# A minibinder on the strands of a DUF4377 protein

The surface covered by this binder is made mostly of β-strands, with a few loop residues alongside, and it mixes nonpolar, polar and charged side chains. It belongs to a DUF4377 domain-containing protein from Neisseriales.

Target sequence: MPRHLPALAILSTLAAAPAFAAPNLSGTEWRLVSPQAERAPTIRFDDGRASGFSGCNRFVWTHQDGKSQVAGTRMMCAPAAMRTEQAFLALLEAGPRVETDDRATTLSLVAGDTRYTFARVGAPSSAVPVAEHSEYLTVAPFTRPCSAGAGKMDCLQVKGADGAWQHFYGGIEGFTPEPGVGYTLKVRVIPVANPPADAPNRRVVLERVVMTEKAERLD

Starting binder, 64 residues: NIPELDEVSDEKNPIYRVFPGKGQILLMIRIGEVDFYFVWDPEEGKWVPISAKEFFERLEEIQQ

The two are predicted to dock like this:
Amino acid sequence: MPRHLPALAILSTLAAAPAFAAPNLSGTEWRLVSPQAERAPTIRFDDGRASGFSGCNRFVWTHQDGKSQVAGTRMMCAPAAMRTEQAFLALLEAGPRVETDDRATTLSLVAGDTRYTFARVGAPSSAVPVAEHSEYLTVAPFTRPCSAGAGKMDCLQVKGADGAWQHFYGGIEGFTPEPGVGYTLKVRVIPVANPPADAPNRRVVLERVVMTEKAERLD
Amino acid sequence: NIPELDEVSDEKNPIYRVFPGKGQILLMIRIGEVDFYFVWDPEEGKWVPISAKEFFERLEEIQQ
Repeated sequence: MPRHLPALAILSTLAAAPAFAAPNLSGTEWRLVSPQAERAPTIRFDDGRASGFSGCNRFVWTHQDGKSQVAGTRMMCAPAAMRTEQAFLALLEAGPRVETDDRATTLSLVAGDTRYTFARVGAPSSAVPVAEHSEYLTVAPFTRPCSAGAGKMDCLQVKGADGAWQHFYGGIEGFTPEPGVGYTLKVRVIPVANPPADAPNRRVVLERVVMTEKAERLD
Repeated sequence: NIPELDEVSDEKNPIYRVFPGKGQILLMIRIGEVDFYFVWDPEEGKWVPISAKEFFERLEEIQQ
């Protein structure tokens, strides 16, 4: 008879959970952006477990009874990919803190002086900011068609600190983009109290244009 | 002079931009949809990866 270890993930959920106000990470997927890697590791979170690509192999990461455990495949890869894997798995085995921003657009794993930062893969929405703050947004030199409730519109394509491009519904106050020009903006994000159901829950206001780039082609 | 990146499996050509000033040298590399940010460490003679937030804060310092 095969022995099945009972899943005790329920008993360790409080100990493994990140400190919150942060959103629940279950069902989210992340790609490493710093430190940079030839074959970037990825992490997907599922109810007290994580799994993904280590740079060479697939892994599963669990945190139970205060212990961080990593298991995975053990194929050989090119030396650079093996170094990426070794460093990444060592971080996971150290039991890192999981940190995320209020919008769940960036995730960091932190152990001692080591910080690995990830961008969210395929994030369709962002968490509502709790307080007024400034941040940097990169705006693509083009718009893309997007769905906006009752129909379609052309959305700005924006990227925050996580490096993931997203549709931006509406405009940035005080900002008039030129076609074919990319921007990085410093913006003020102001929460809107009690927004209507179909209205934005924040205002995004231009503070400064920090960088511009001309696109060589508009397609 | 440009950091040796671990190759991203995305086949897009990289775009490089360098921003010198105020005793700093900043580097941005765009590969496909991903941006990489660095500051030059003159003591170690290498590029140090930094966050987007830190990069643009430093870039604003250069632009004073």

Every structure and binding effect described here is calculated, and none is measured. Each design makes one or two replacements in the reference, the best binder up to that point, and is compared with it.

At the start, the binder's helix lies against the target's Tyr136, Val210 and their neighbours, while its first two strands meet the target's Met211, Thr212 and Glu213.

## The binder's helix

What happens with phenylalanine in place of Gln63, near the end of the helix? Computed binding goes down sharply. The glutamine hydrogen-bonds to the backbone of the target's Val210, which a phenyl ring cannot do. Losing that bond is a plausible cause, although the variant has no reliable bound structure to inspect.

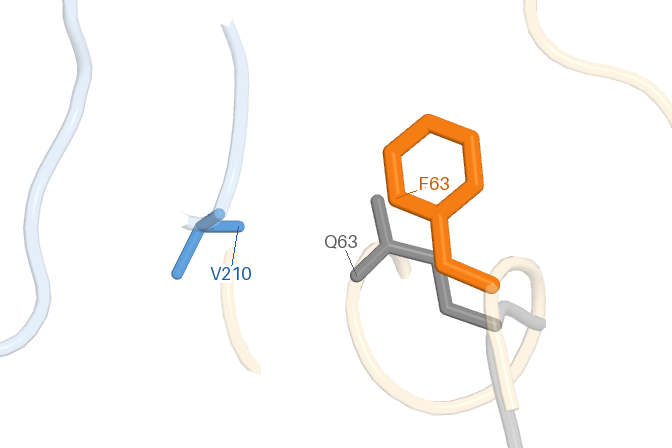
Phenylalanine in place of Gln63 near the target's Val210, with the old side chain gray, the new one orange and the target's residues blue. Throughout, dashed lines are the polar contacts of just the one model drawn; the text follows the consensus of the predictions, so the two can differ.

And isoleucine in place of Glu57, earlier in the helix? Predicted binding is about the same, so the reference stays. The binder shifts, but isoleucine rests against the target's Tyr136 as glutamate does, which suggests that this contact needs no charge.

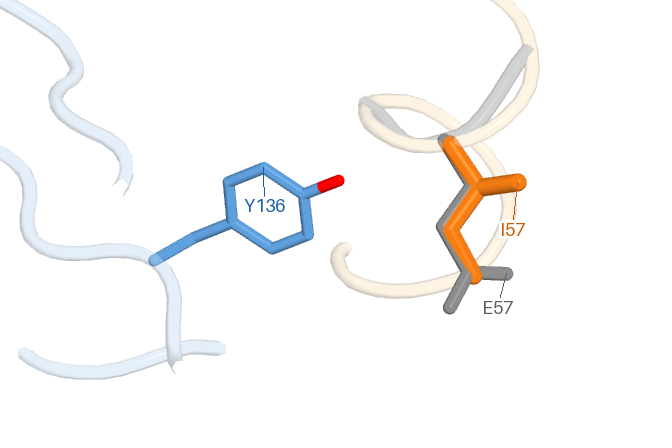
Isoleucine in place of Glu57, beside the target's Tyr136.

How does phenylalanine fare in place of Leu59, another helix residue? The calculation strongly disfavors it. Leucine sits against the target's Val210, whereas the variant cannot be placed on the target with confidence. Both side chains are hydrophobic, so the trouble probably lies in the ring's size or shape.

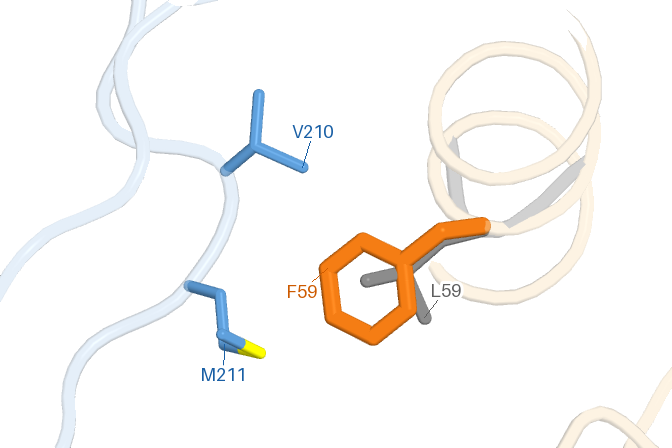
Phenylalanine in place of Leu59, with the target's Val210 and Met211.

## The fourth strand, the N-terminal loop and the helix face

What about aspartate in place of Pro49, in the binder's fourth strand? This design is predicted to bind more tightly and becomes the reference. Proline has no lasting contact with the target, but aspartate forms a salt bridge with the target's Arg58. The binder's Ile31, Val34 and Trp47 also gain contacts with the target's Val60, Arg49 and Met75, respectively. The charge pair may draw the sheet into position, and removing a proline may also suit the strand.

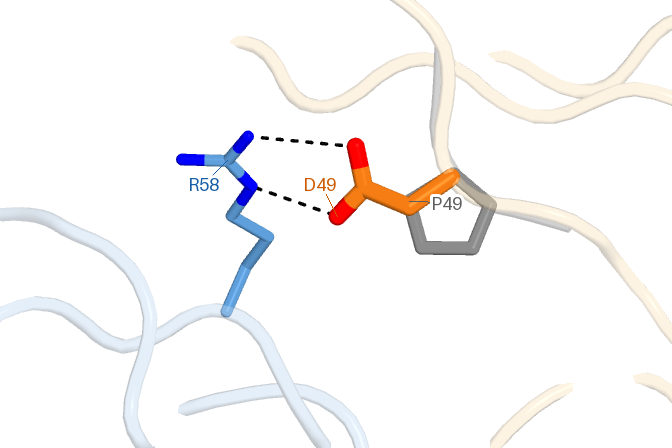
Aspartate in place of Pro49, beside the target's Arg58.

What does one added hydroxyl do, with tyrosine in place of Phe56 in the helix? It sends computed binding far down. Phenylalanine nestles among the target's Tyr136, Thr184 and Met211. Tyrosine keeps the first two and hydrogen-bonds to the threonine, but it loses the methionine, and a bond from the backbone of the binder's Glu33 to the target's Trp165 disappears too. The new hydrogen bond apparently cannot pay for the disturbed nonpolar fit.

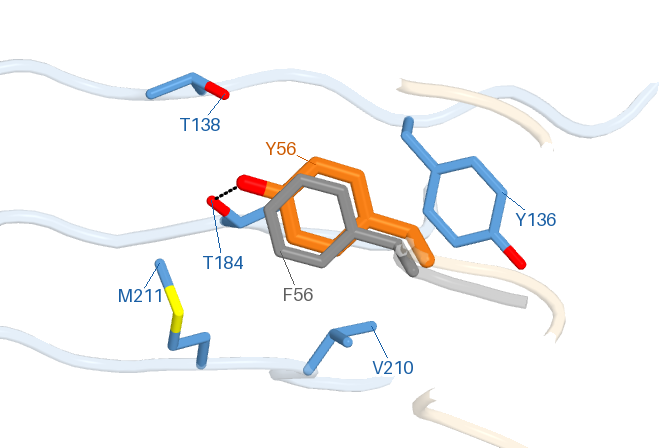
Tyrosine in place of Phe56, among the target's Tyr136, Thr138, Thr184, Val210 and Met211.

Suppose glycine goes in place of Asp10 in the N-terminal loop, and arginine in place of Lys46 in the fourth strand? Computed binding holds roughly level, and neither replacement is kept. Glycine grazes the target's Val70 and Ala71, where aspartate has no stable contact, and neither side chain at position 46 engages the target steadily. The binder's Ser9 gains contacts with the target's Gly72 and Arg74, perhaps offset by those lost at the binder's Glu33 and Val34.

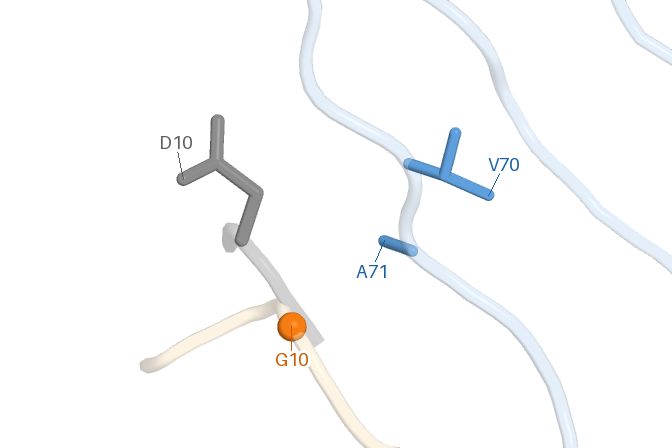
Glycine in place of Asp10, near the target's Val70 and Ala71.

What follows from lysine in place of Glu4 in that loop, together with arginine in place of Phe56? The design is predicted to bind far more weakly. No dependable complex emerges. The binder's Glu4 has no regular partner on the target, so suspicion falls on putting a charge into the phenylalanine's largely nonpolar seat, though the two effects are not separated.

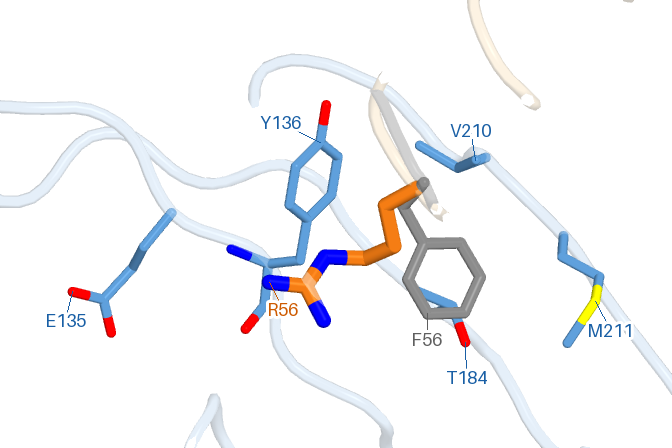
Arginine in place of Phe56, with the target's Tyr136, Thr184, Val210 and Met211.

How does glutamate behave in place of Gln63? It is heavily disfavored by the calculation, which leaves the binder's position uncertain. Glutamate has nearly glutamine's shape, but its charged side chain cannot donate a hydrogen bond. Taken with the phenylalanine result, this suggests that the backbone of the target's Val210 needs a donor.

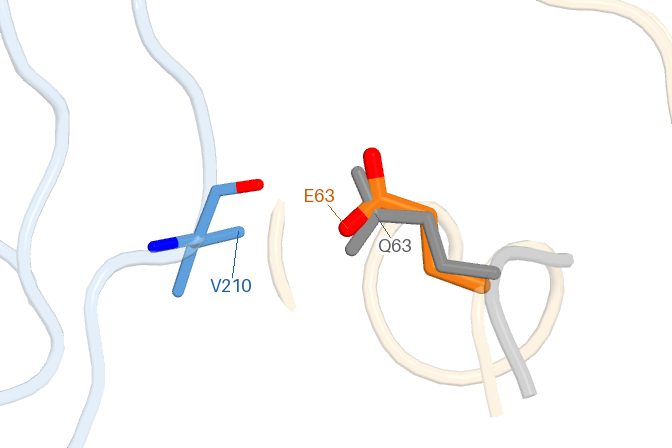
Glutamate in place of Gln63, near the target's Val210.

And tyrosine in place of Glu57? Computed binding goes down. Glutamate's packing against the target's Tyr136 gives way to a hydrogen bond from the binder's backbone, the binder moves, and its Glu33 loses the bond to the target's Trp165. Since isoleucine is tolerated here, the bulky ring is a likelier cause than the missing charge.

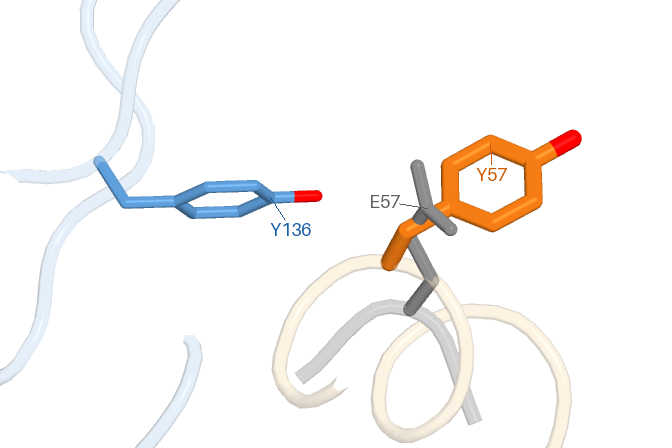
Tyrosine in place of Glu57, beside the target's Tyr136.

## Across the binder's sheet

What comes of isoleucine in place of Arg17 in the first strand, with proline back in place of Asp49? The pair is predicted to bind much more weakly, with no trustworthy bound arrangement. In the reference, the arginine lies along the target's Met211 and pairs with its Glu213, while the aspartate pairs with its Arg58. Neither new residue can form a salt bridge, and the cost cannot be divided between them.

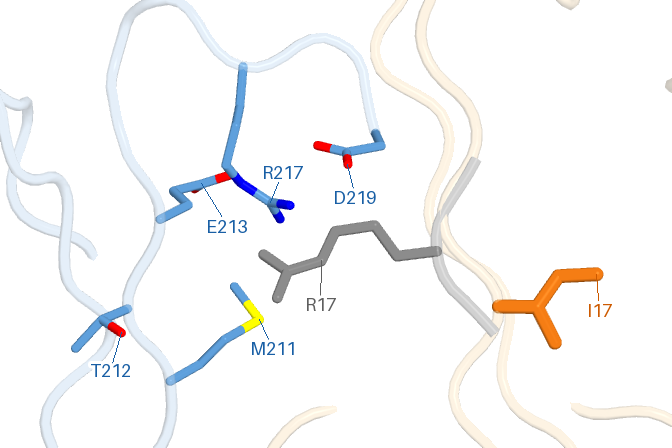
Isoleucine in place of Arg17, near the target's Met211, Thr212 and Glu213.

What about asparagine in place of Phe38, in the third strand? The calculation disfavors it. The ring covers the target's Thr73 and Met75, whereas the small, polar asparagine only brushes the target's Arg58. The binder shifts, gaining contacts through its Tyr16, Ile31 and Phe36, but its Trp47 also leaves the target's Met75. Nonpolar cover for that methionine seems to matter.

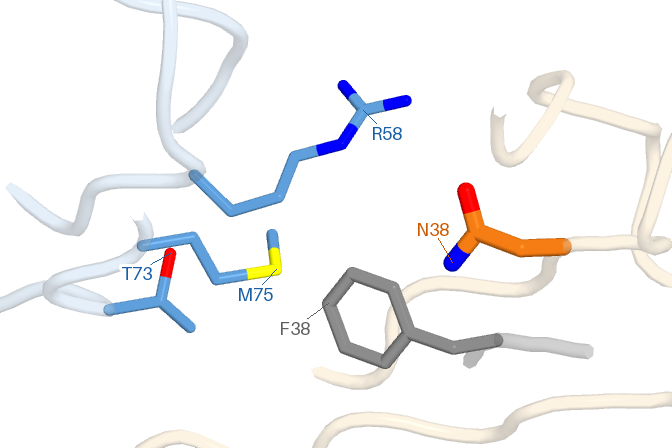
Asparagine in place of Phe38, with the target's Arg58, Thr73 and Met75.

## The binder's loops and the end of its helix

What happens with isoleucine in place of Asp6, in the N-terminal loop? Computed binding goes up sharply, and this design becomes the reference. Aspartate has no settled contact, while isoleucine lies against the target's Thr73 and Met75. The binder's Glu7 and Ser9 now form backbone-to-backbone hydrogen bonds with the target's Arg74 and Gly72. A hydrophobic anchor plausibly holds the loop in line, outweighing contacts lost at the binder's Glu33, Val34 and Asp35.

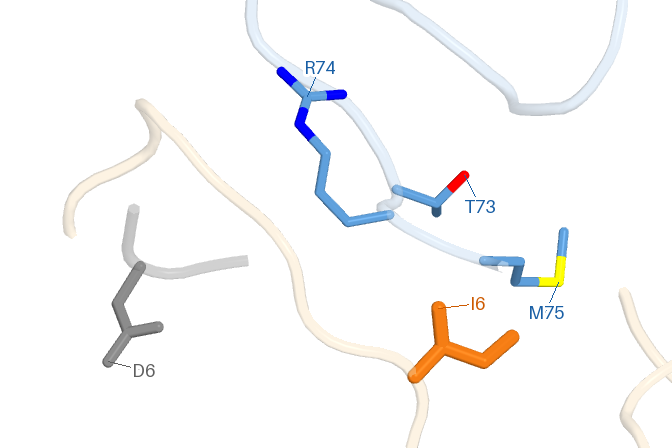
Isoleucine in place of Asp6, with the target's Thr73, Arg74 and Met75.

How does glutamine fare in place of Glu60, in the helix? Predicted binding falls steeply. Glutamine retains the hydrogen bond to the target's Tyr136, but the salt bridges to the target's Lys186 and Arg208 vanish and the binder shifts. With the shape so similar, the negative charge is probably what counts.

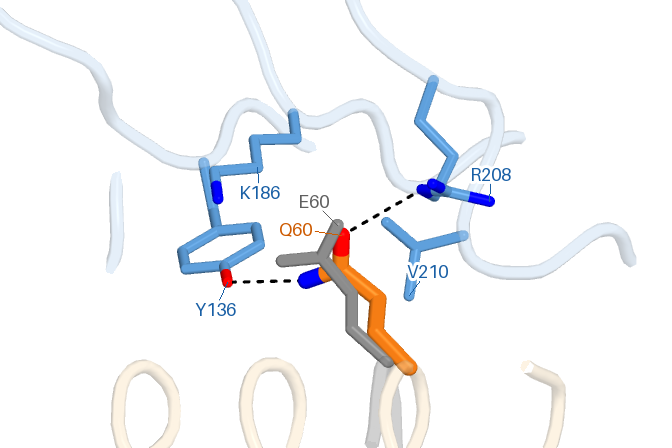
Glutamine in place of Glu60, among the target's Tyr136, Lys186, Arg208 and Val210.

And glycine in place of both Asp10 and Glu33, in separate loops? The calculation favors this design, and both replacements pass into the reference. Position 10 goes from resting on the target's Ala71 to skimming it and the adjacent Val70. Position 33 trades a salt bridge with the target's Arg49 for a backbone hydrogen bond, and the binder's Val34 regains contact with that arginine. Glycine's flexibility may let the loops settle, but neither replacement is tested alone.

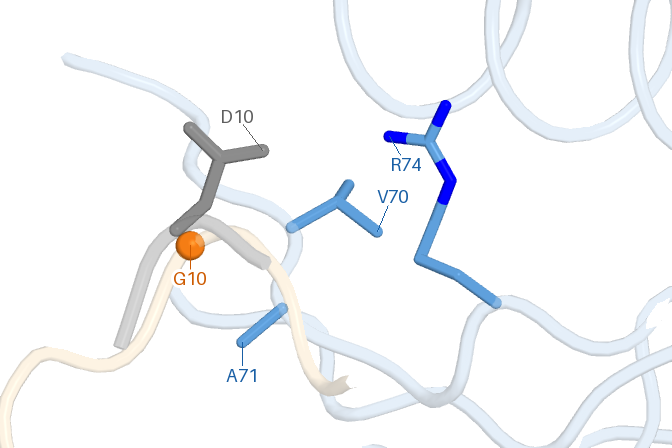
Glycine in place of Asp10, near the target's Val70, Ala71 and Arg74.

What results from glutamate in place of Val8 in the N-terminal loop, plus aspartate in place of Glu60? Computed binding drops a long way. Aspartate keeps both salt bridges of position 60. At position 8, valine's faint contacts give way to a salt bridge with the target's Arg74, but the binder shifts. Despite new contacts at its Leu5 and Glu11, its Ile6 leaves the target's Thr73 and Met75, and its Glu7 loses the backbone bond. The displaced loop may explain the loss.

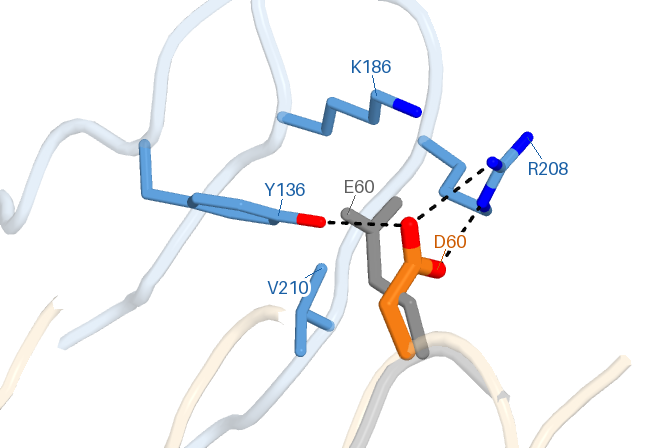
Aspartate in place of Glu60, among the target's Tyr136, Lys186, Arg208 and Val210.

What if aspartate in place of Glu60 comes with arginine in place of Gln63? Predicted binding is essentially unchanged, and the reference stands. Aspartate again pairs with the target's Lys186 and Arg208, and arginine, a donor like glutamine, preserves the bond to the backbone of the target's Val210. This points toward glutamate at position 8 as the preceding design's problem, unless arginine is masking a cost here.

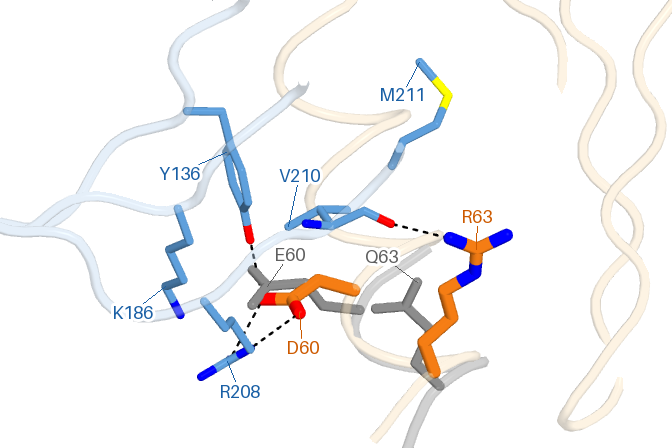
Aspartate in place of Glu60 and arginine in place of Gln63, with the target's Tyr136, Lys186, Arg208, Val210 and Met211.

## The whole interface

The best design of the series carries isoleucine in place of Asp6, glycine in place of Asp10 and Glu33, and aspartate in place of Pro49. It is predicted to bind far more tightly than the start, and its interface is modelled with confidence.

Final binder: NIPELIEVSGEKNPIYRVFPGKGQILLMIRIGGVDFYFVWDPEEGKWVDISAKEFFERLEEIQQ

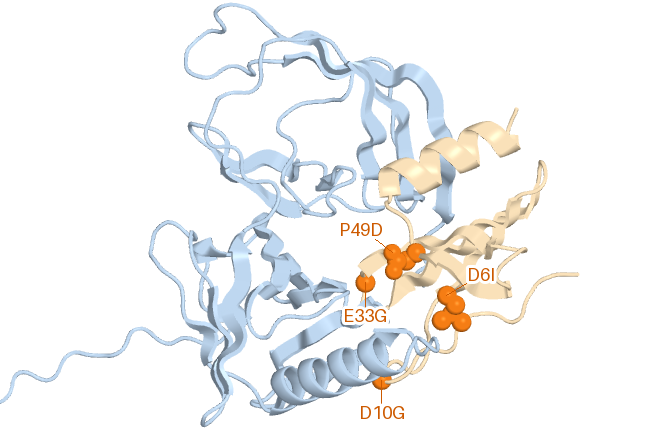
The final complex, with the target pale blue, the binder pale orange and the side chains that differ from the start as orange spheres.

So what does this target want? Along the binder's helix, the predictions favor phenylalanine at 56 against the target's Tyr136, Thr184 and Met211, and leucine at 59 against its Val210. They also favor a negative charge at 60, facing the target's Lys186 and Arg208, and a hydrogen-bond donor at 63.

In the binder's sheet, they favor aspartate at 49 opposite the target's Arg58 and, less certainly, arginine at 17 opposite its Glu213. The patch around the target's Met75 is best covered by nonpolar side chains, here the binder's Phe38 and Ile6. Glycines at binder positions 10 and 33 are favored as a pair.

The calculations argue against tyrosine at 56 or 57, phenylalanine at 59, a neutral amide at 60, a side chain that cannot donate at 63, and a small polar residue at 38. They also caution against adding a hydrogen bond or salt bridge at the expense of existing nonpolar packing.